Reading substitutions in a minibinder for RecX

The target is the regulatory protein RecX.

Target sequence: MRRSTSRSTPAWPPRSPASTRGSRRPRSSPGAPAHVTPEQEQTAARVLDPAARFQHAIDLAYRYLGYRDRTVVELRRHLESKRVEPRTIDEVVAELQVQGYVDDARFAVRFAEDRRTLDAWGADRIERKLLQAGVSPEHIAAALAAQDGEEELDAAVALLRRRYRDAPETDRERERALGMLVRKGYALELAYDAVRAFERDRLVD

Starting binder sequence: NKFEEKPKRFKILILLKEAGRLAGYPSEERQKEYNELLQNILDKIKPEDYDKVIKILKELEKELEKKRKRRKRR

Backbone model:
């Protein structure tokens, strides 16, 4: 096989413990960091001290999570934008998952519920936003499957009732109503069903 | 312990937000006003009371979950 030439030396001589002050260079001392601010000192300490780096990063994450719930991807991107080291990001994310403050499955379920009930979003828009937030297709599918299909139709009909006093009377008005539902995230077939249900409801009166 | 104050303050914030969500609040456009209100409330809670407030908010969450489940199931 290979003969490595010089390899290991038997033993290192002991390192001289003479880190004495006597070898100071005269006259050409490098410019001291005389302009180091307290903020620069804190930054240097954080770079050298893993515990301080972790604490700084998790404090950033707490502020970010305090505004609203976030996905793992959103949290990672935020910490990256704050120039947190990738290894520290991994540690912070893992810790927040253990604490239960970051959870993509929970995020998807709650997001879908809230957007449906508070903002009348259809499933297509909910899915697009969850994908943009970095939620896995598996979590998205589970969150949408937990919702009743009749609930989505009822939400679309309720939205029509809030937006229009009367049922559409022309093709142009019907197309406008359908377009609004599609922009809210309702699939076209469901949007047609909702408009038809809305028209039937108004005719009974 | 000062290091425990920030995590407990954050836990109170999260519990307040969950209670709001379960009560049907806020909508997307009211998020900023809601966050400002919660920060003002948090600033009035003495750190020595954080554990007591956390306990109370966990009880509130249980009550709100009961109400939400009754409305959702027919």
């Amino acid at each position: 096989m290979r003969r490595s030439t010089s390899r290991s030396t038997p033993a290192w001589p002991p390192r001289s413990p003479a880190s004495t002050r006597g070898s100071r260079r005269p006259r050409s001392s490098p410019g001291a960091p005389a302009h180091v601010t307290p903020e620069q000192e804190q930054t240097a300490a954080r770079v050298l001290d893993p515990a301080a780096r972790f604490q700084h990063a998790i404090d950033l994450a707490y502020r970010y999570l305090g505004y609203r719930d976030r996905t793992v991807v959103e949290l990672r991107r935020h910490l990256e934008s704050k120039r947190v080291e990738p290894r520290t990001i991994d540690e912070v994310v893992a810790e927040l998952q253990v604490q239960g403050y970051v959870d993509d499955a929970r995020f998807a379920v709650r997001f879908a519920e809230d957007r449906r009930t508070l903002d009348a979003w259809g499933a297509d828009r909910i899915e697009r936003k969850l994908l943009q937030a970095g939620v896995s297709p598996e979590h998205i599918a589970a969150a949408l499957a937990a919702q009743d299909g009749e609930e989505e139709l009822d939400a679309a009909v309720a939205l029509l009732r809030r937006r229009y006093r009367d049922a559409p009377e022309t093709d142009r008005e019907r197309e406008r109503a359908l377009g609004m539902l599609v922009r809210k995230g309702y699939a076209l077939e469901l949007a047609y069903d909702a408009v038809r249900a809305f028209e039937r409801d108004r005719l009974v009166d | 312990n000062k290091f425990e104050e920030k995590p407990k303050r954050f836990k109170i914030l999260i519990l307040l937000k969950e209670a709001g969500r379960l009560a049907g609040y806020p909508s997307e456009e009211r998020q900023k006003e809601y966050n400002e209100l919660l920060q003002n409330i948090l600033d009035k809670i003495k750190p020595e009371d954080y554990d007591k407030v956390i306990k109370i908010l966990k009880e509130l969450e249980k009550e709100l979950e009961k109400k939400r489940k009754r409305r959702k199931r027919r």

All structures and outcomes here are computed predictions, and none has been tested by experiment.

Q: Does I14E leave the binder's predicted hold on RecX better or worse?

A: Far worse, so the starting design remains the template, the best design so far on which each trial builds. I14, in the binder's first helix, rests against target Y101. With glutamate there, the binder cannot be placed reliably, probably because a charge is costly to bury against an aromatic ring.

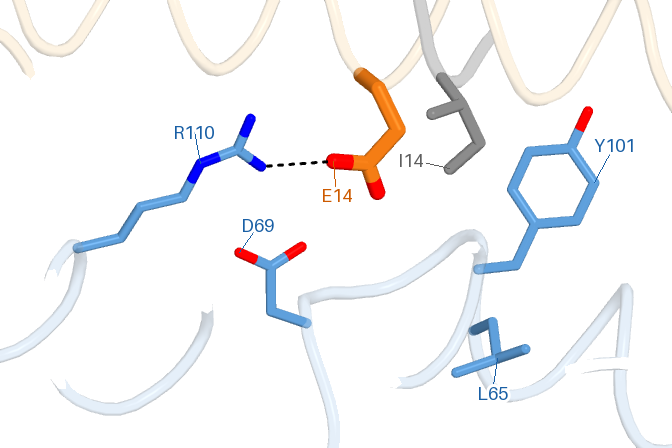
I14E near target L65, D69, Y101 and R110, with the old side chain gray, the new one orange and target residues blue. Throughout, dashed lines are the polar contacts of just the one model drawn; the text counts only contacts that most of the models share.

Q: In which direction does R21K push predicted binding?

A: Steeply downward, and it is dropped. R21, in the binder's first helix, forms salt bridges with target E113 and D114 and lies against D114 and the like-charged R110. Lysine keeps the charge yet yields no dependable binding arrangement, suggesting that arginine's reach or flat guanidinium group matters.

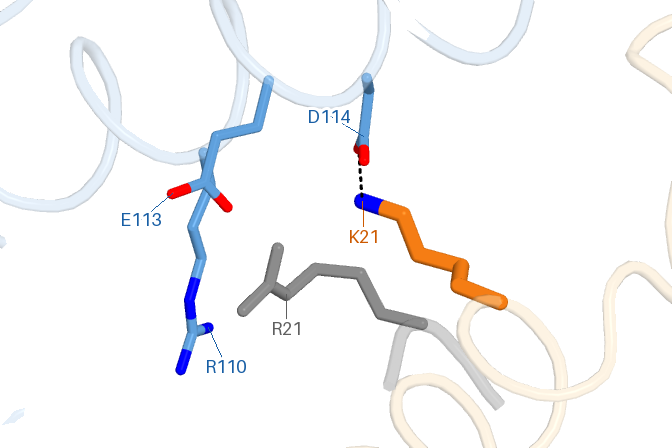
R21K beside target R110, E113 and D114.

Q: Does P7R compromise modelled recognition of the target?

A: No, it improves, and P7R joins the template. The proline, in the first helix, only grazes target Y62. Arginine brushes target Y62 and Q99, while binder F3 settles against target Q55. Since the new side chain's contacts are light, the benefit may come from relieving the helix of a proline.

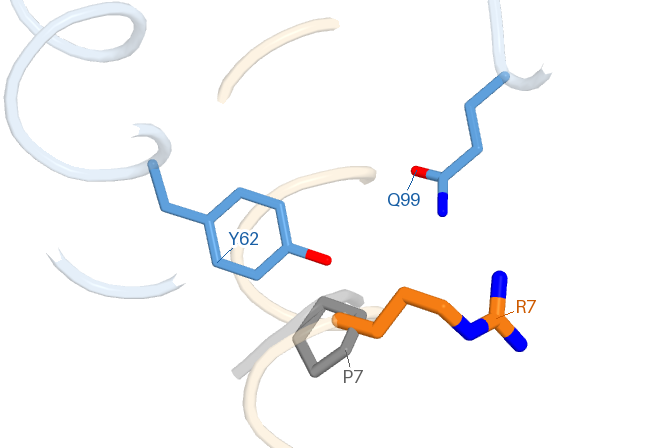
P7R with target Y62 and Q99.

Q: Is binding expected to be better or worse with L13F?

A: Much worse, so leucine stays. Binder L13 sits against target G66, where the lack of a side chain lets the helices approach closely. The variant finds no convincing placement, perhaps because a rigid ring is too bulky for that space.

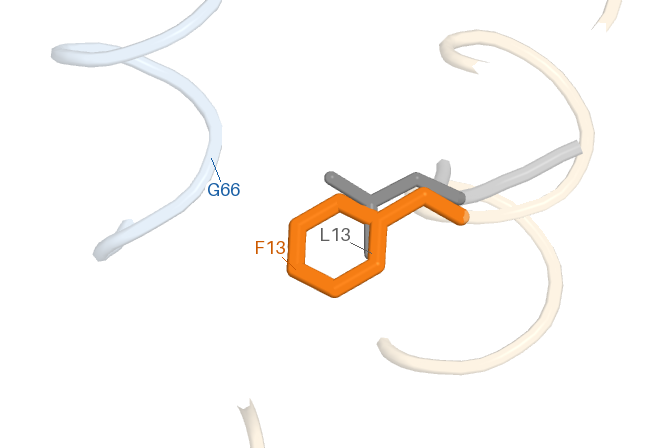
L13F opposite target G66.

Q: Which way does K17R move computed binding?

A: It stays about level, and the template keeps lysine. From the first helix, K17 hydrogen-bonds to the backbone of target G66 and Y67. Arginine bonds instead to the backbone of target L65 and G66 and leans on target R68, apparently an even trade.

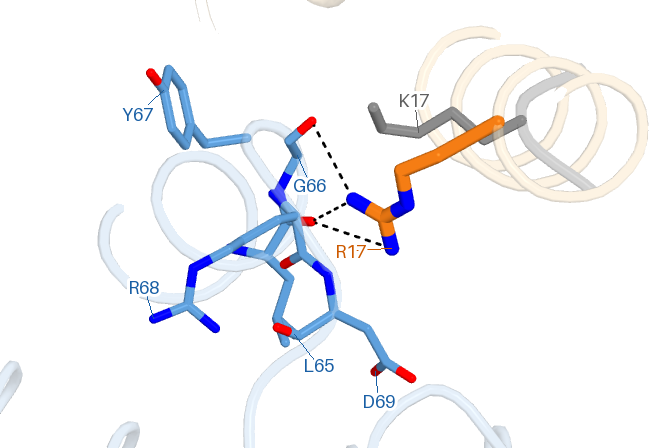
K17R among target L65, G66, Y67, R68 and D69.

Q: Does E28L weaken predicted recognition?

A: No, it is essentially unaffected, and the template is unchanged. E28, in a binder loop, forms a salt bridge with target R115 but sits near the like-charged target D119. Leucine nestles against target R115 and W121, and its backbone hydrogen-bonds to D119. These contacts may just offset the lost charge pair.

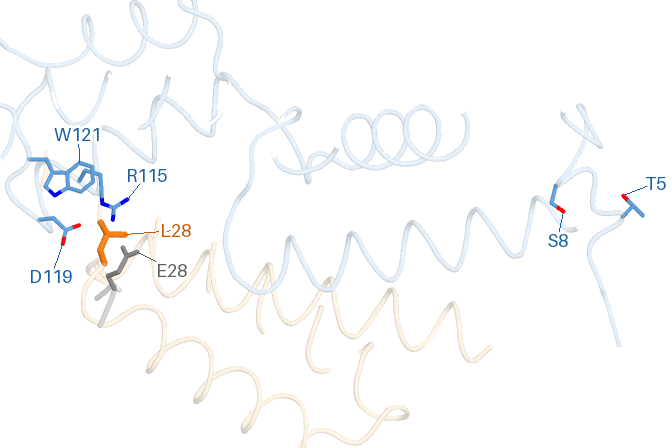
E28L with target R115, D119 and W121.

Q: Compared with the template, is E18R predicted to bind better or worse?

A: Far worse, so glutamate is retained. E18, in the first helix, makes a salt bridge with target R110. Arginine would set one positive charge against another, a likely reason that no reliable complex emerges.

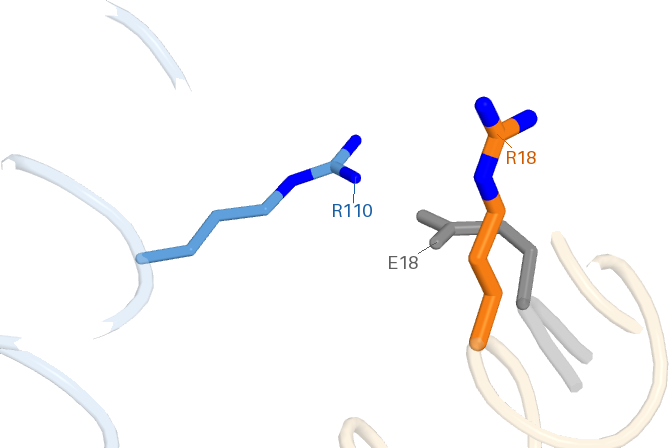
E18R next to target R110.

Q: Where does E29D take modelled binding?

A: Nowhere much, and it is not carried forward. Neither glutamate nor the shorter aspartate keeps up a contact with RecX from this loop position, so side-chain length seems to matter little.

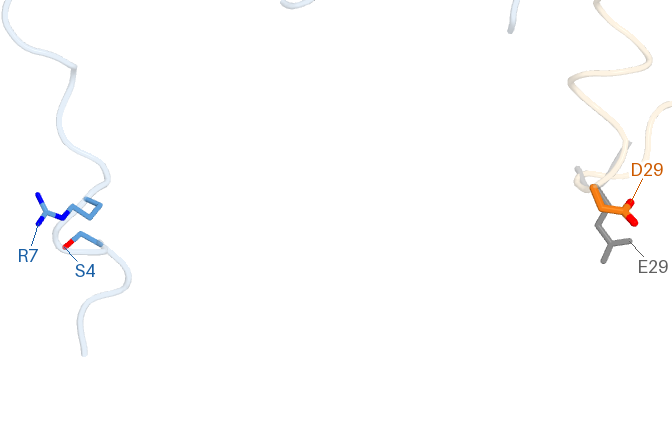
E29D with target S4 and R7.

Q: Is R21D expected to compromise recognition?

A: Yes, severely, and arginine stays. Aspartate puts a negative charge where binder R21 pairs with target E113 and D114, and the binder's placement becomes uncertain. Repulsion is plausible, but lysine also fails here, so losing arginine's shape and its contact with target R110 may count too.

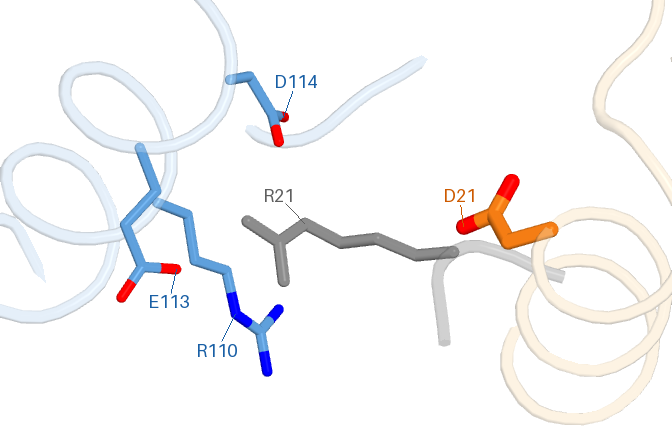
R21D beside target R110, E113 and D114.

Q: Does K17Y make predicted binding better or worse?

A: Much worse, and it is discarded. Lysine offers a slender, charged tip to the backbone of target G66 and Y67. Tyrosine is broad and neutral and probably cannot fill that role, though there is no trustworthy arrangement from which to read its contacts.

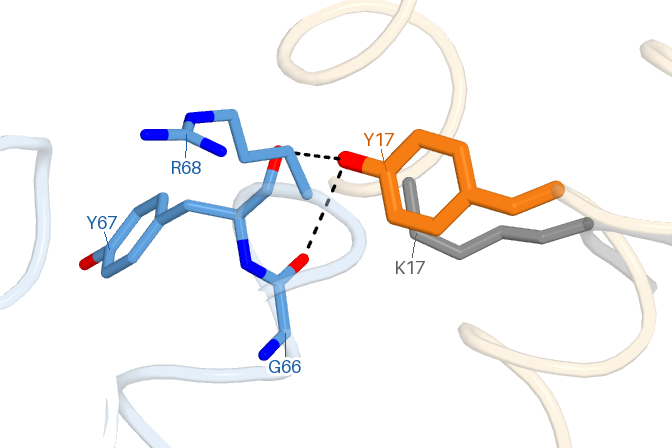
K17Y near target G66, Y67 and R68.

Q: In which direction does K17Q shift computed affinity?

A: Downward, so the template holds. Glutamine still hydrogen-bonds to the backbone of target G66 and Y67, so the contacts alone do not explain the decline. One possibility is that a neutral amide attracts backbone carbonyls less strongly than lysine's charged amine.

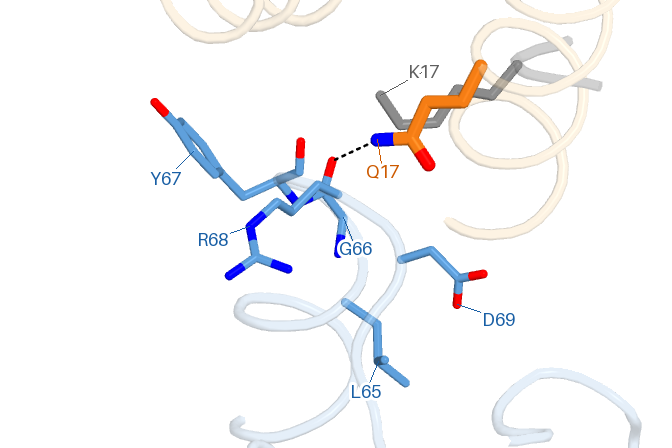
K17Q among target L65, G66, Y67, R68 and D69.

Q: Does S27G impair predicted recognition?

A: No, it improves, and S27G joins P7R in the template. The loop serine has no lasting contact with RecX, and glycine only skims target L118. The binder shifts, however: its K6 now presses against target D59, while its R68 loses a salt bridge with target E113. Glycine's backbone freedom may allow a better overall fit.

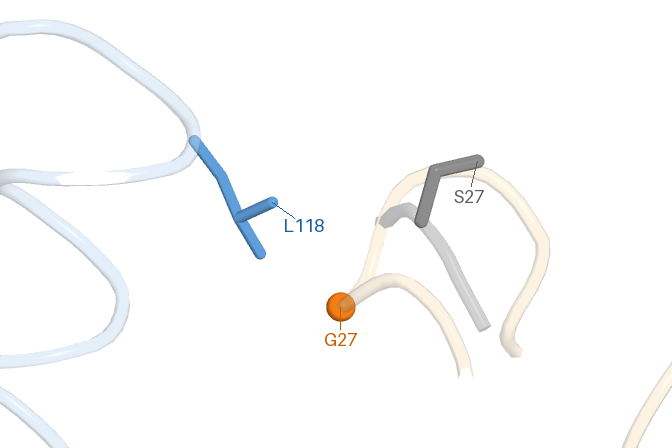
S27G near target L118.

Q: On this template, does L13F leave modelled binding better or worse?

A: Far worse, and leucine is kept. As before, replacing the leucine that rests on target G66 leaves the binder without a credible placement. The same result on two templates supports the idea that space here is tight.

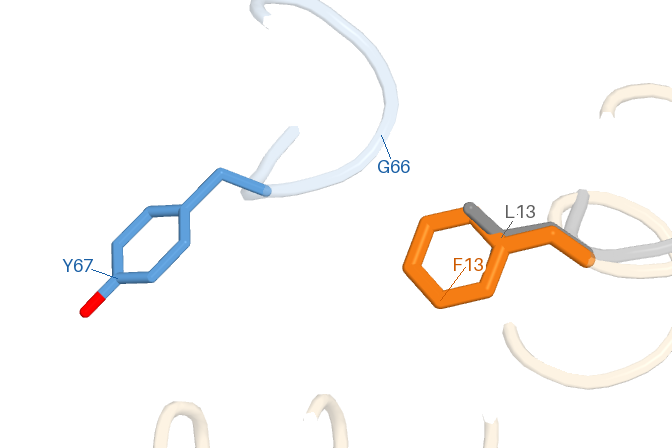
L13F, with the variant laid onto the earlier design's pose, near target G66 and Y67.

Q: On this template, which way does K17R push predicted binding?

A: Sharply downward, so lysine remains. In place of lysine's bonds to target G66 and Y67, arginine reaches the backbone of target L65, G66 and R68 and lies against that R68. The binder moves, bringing its R21 against target D114 and restoring its own R68's salt bridge with target E113, while its R7 loses packing against target Y62. A substitution that is neutral on the earlier template is costly here, perhaps because it conflicts with the seating that S27G allows.

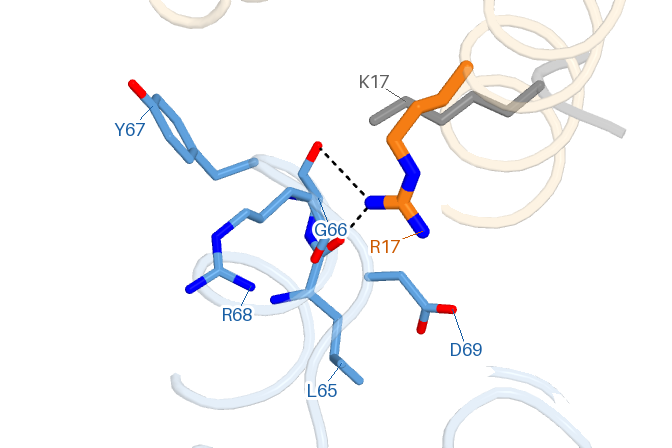
K17R with target L65, G66, Y67, R68 and D69.

Q: Does P26K compromise computed recognition of RecX?

A: No, it improves, and P26K enters the template. The loop proline makes no sustained target contact, whereas lysine lightly meets target D114, T117 and L118 as the binder repositions. A freer loop or a positive charge near D114 could help, but such faint contacts do not settle the cause.

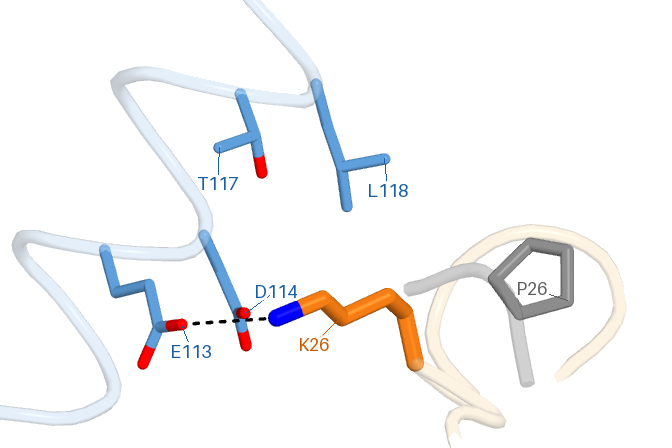
P26K near target E113, D114, T117 and L118.

The best design overall carries P7R + S27G + P26K. It is predicted to bind far better than the starting design, with a confidently modelled interface.

Final binder sequence: NKFEEKRKRFKILILLKEAGRLAGYKGEERQKEYNELLQNILDKIKPEDYDKVIKILKELEKELEKKRKRRKRR

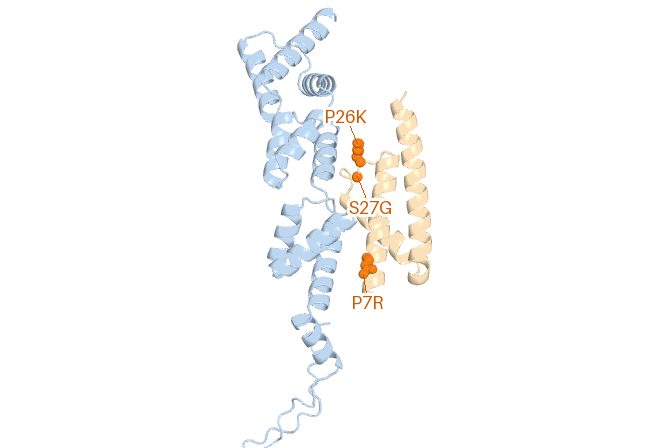
The whole final complex, with RecX pale blue, the binder pale orange and side chains that differ from the start as orange spheres.

The predictions favor a binder whose first helix carries most of the interface. Its nonpolar center has F10 against target Y62, L65 and Y101, L13 over target G66, and I14 on target Y101. Around this center they favor lysine at binder position 17 for the backbone of target G66 and Y67, glutamate at 18 to pair with target R110, and arginine at 21. That arginine still lies against R110 in the final design, although its earlier salt bridges are absent. Binder K6 pairs with target D59, and Q31 and N35 in the second helix engage target Y67, but these positions, like F10, are not tested by substitution.

At the binder's edges, the predictions favor arginine over proline at 7, lysine over proline at 26 and glycine at 27, while tolerating leucine at 28 and aspartate at 29. They argue against phenylalanine at 13, a negative charge at 14, a reversed charge at 18, and lysine or aspartate at 21. At 17 they disfavor tyrosine, glutamine and, with glycine at 27, even arginine, so preserving charge alone is no guarantee of preserving predicted binding.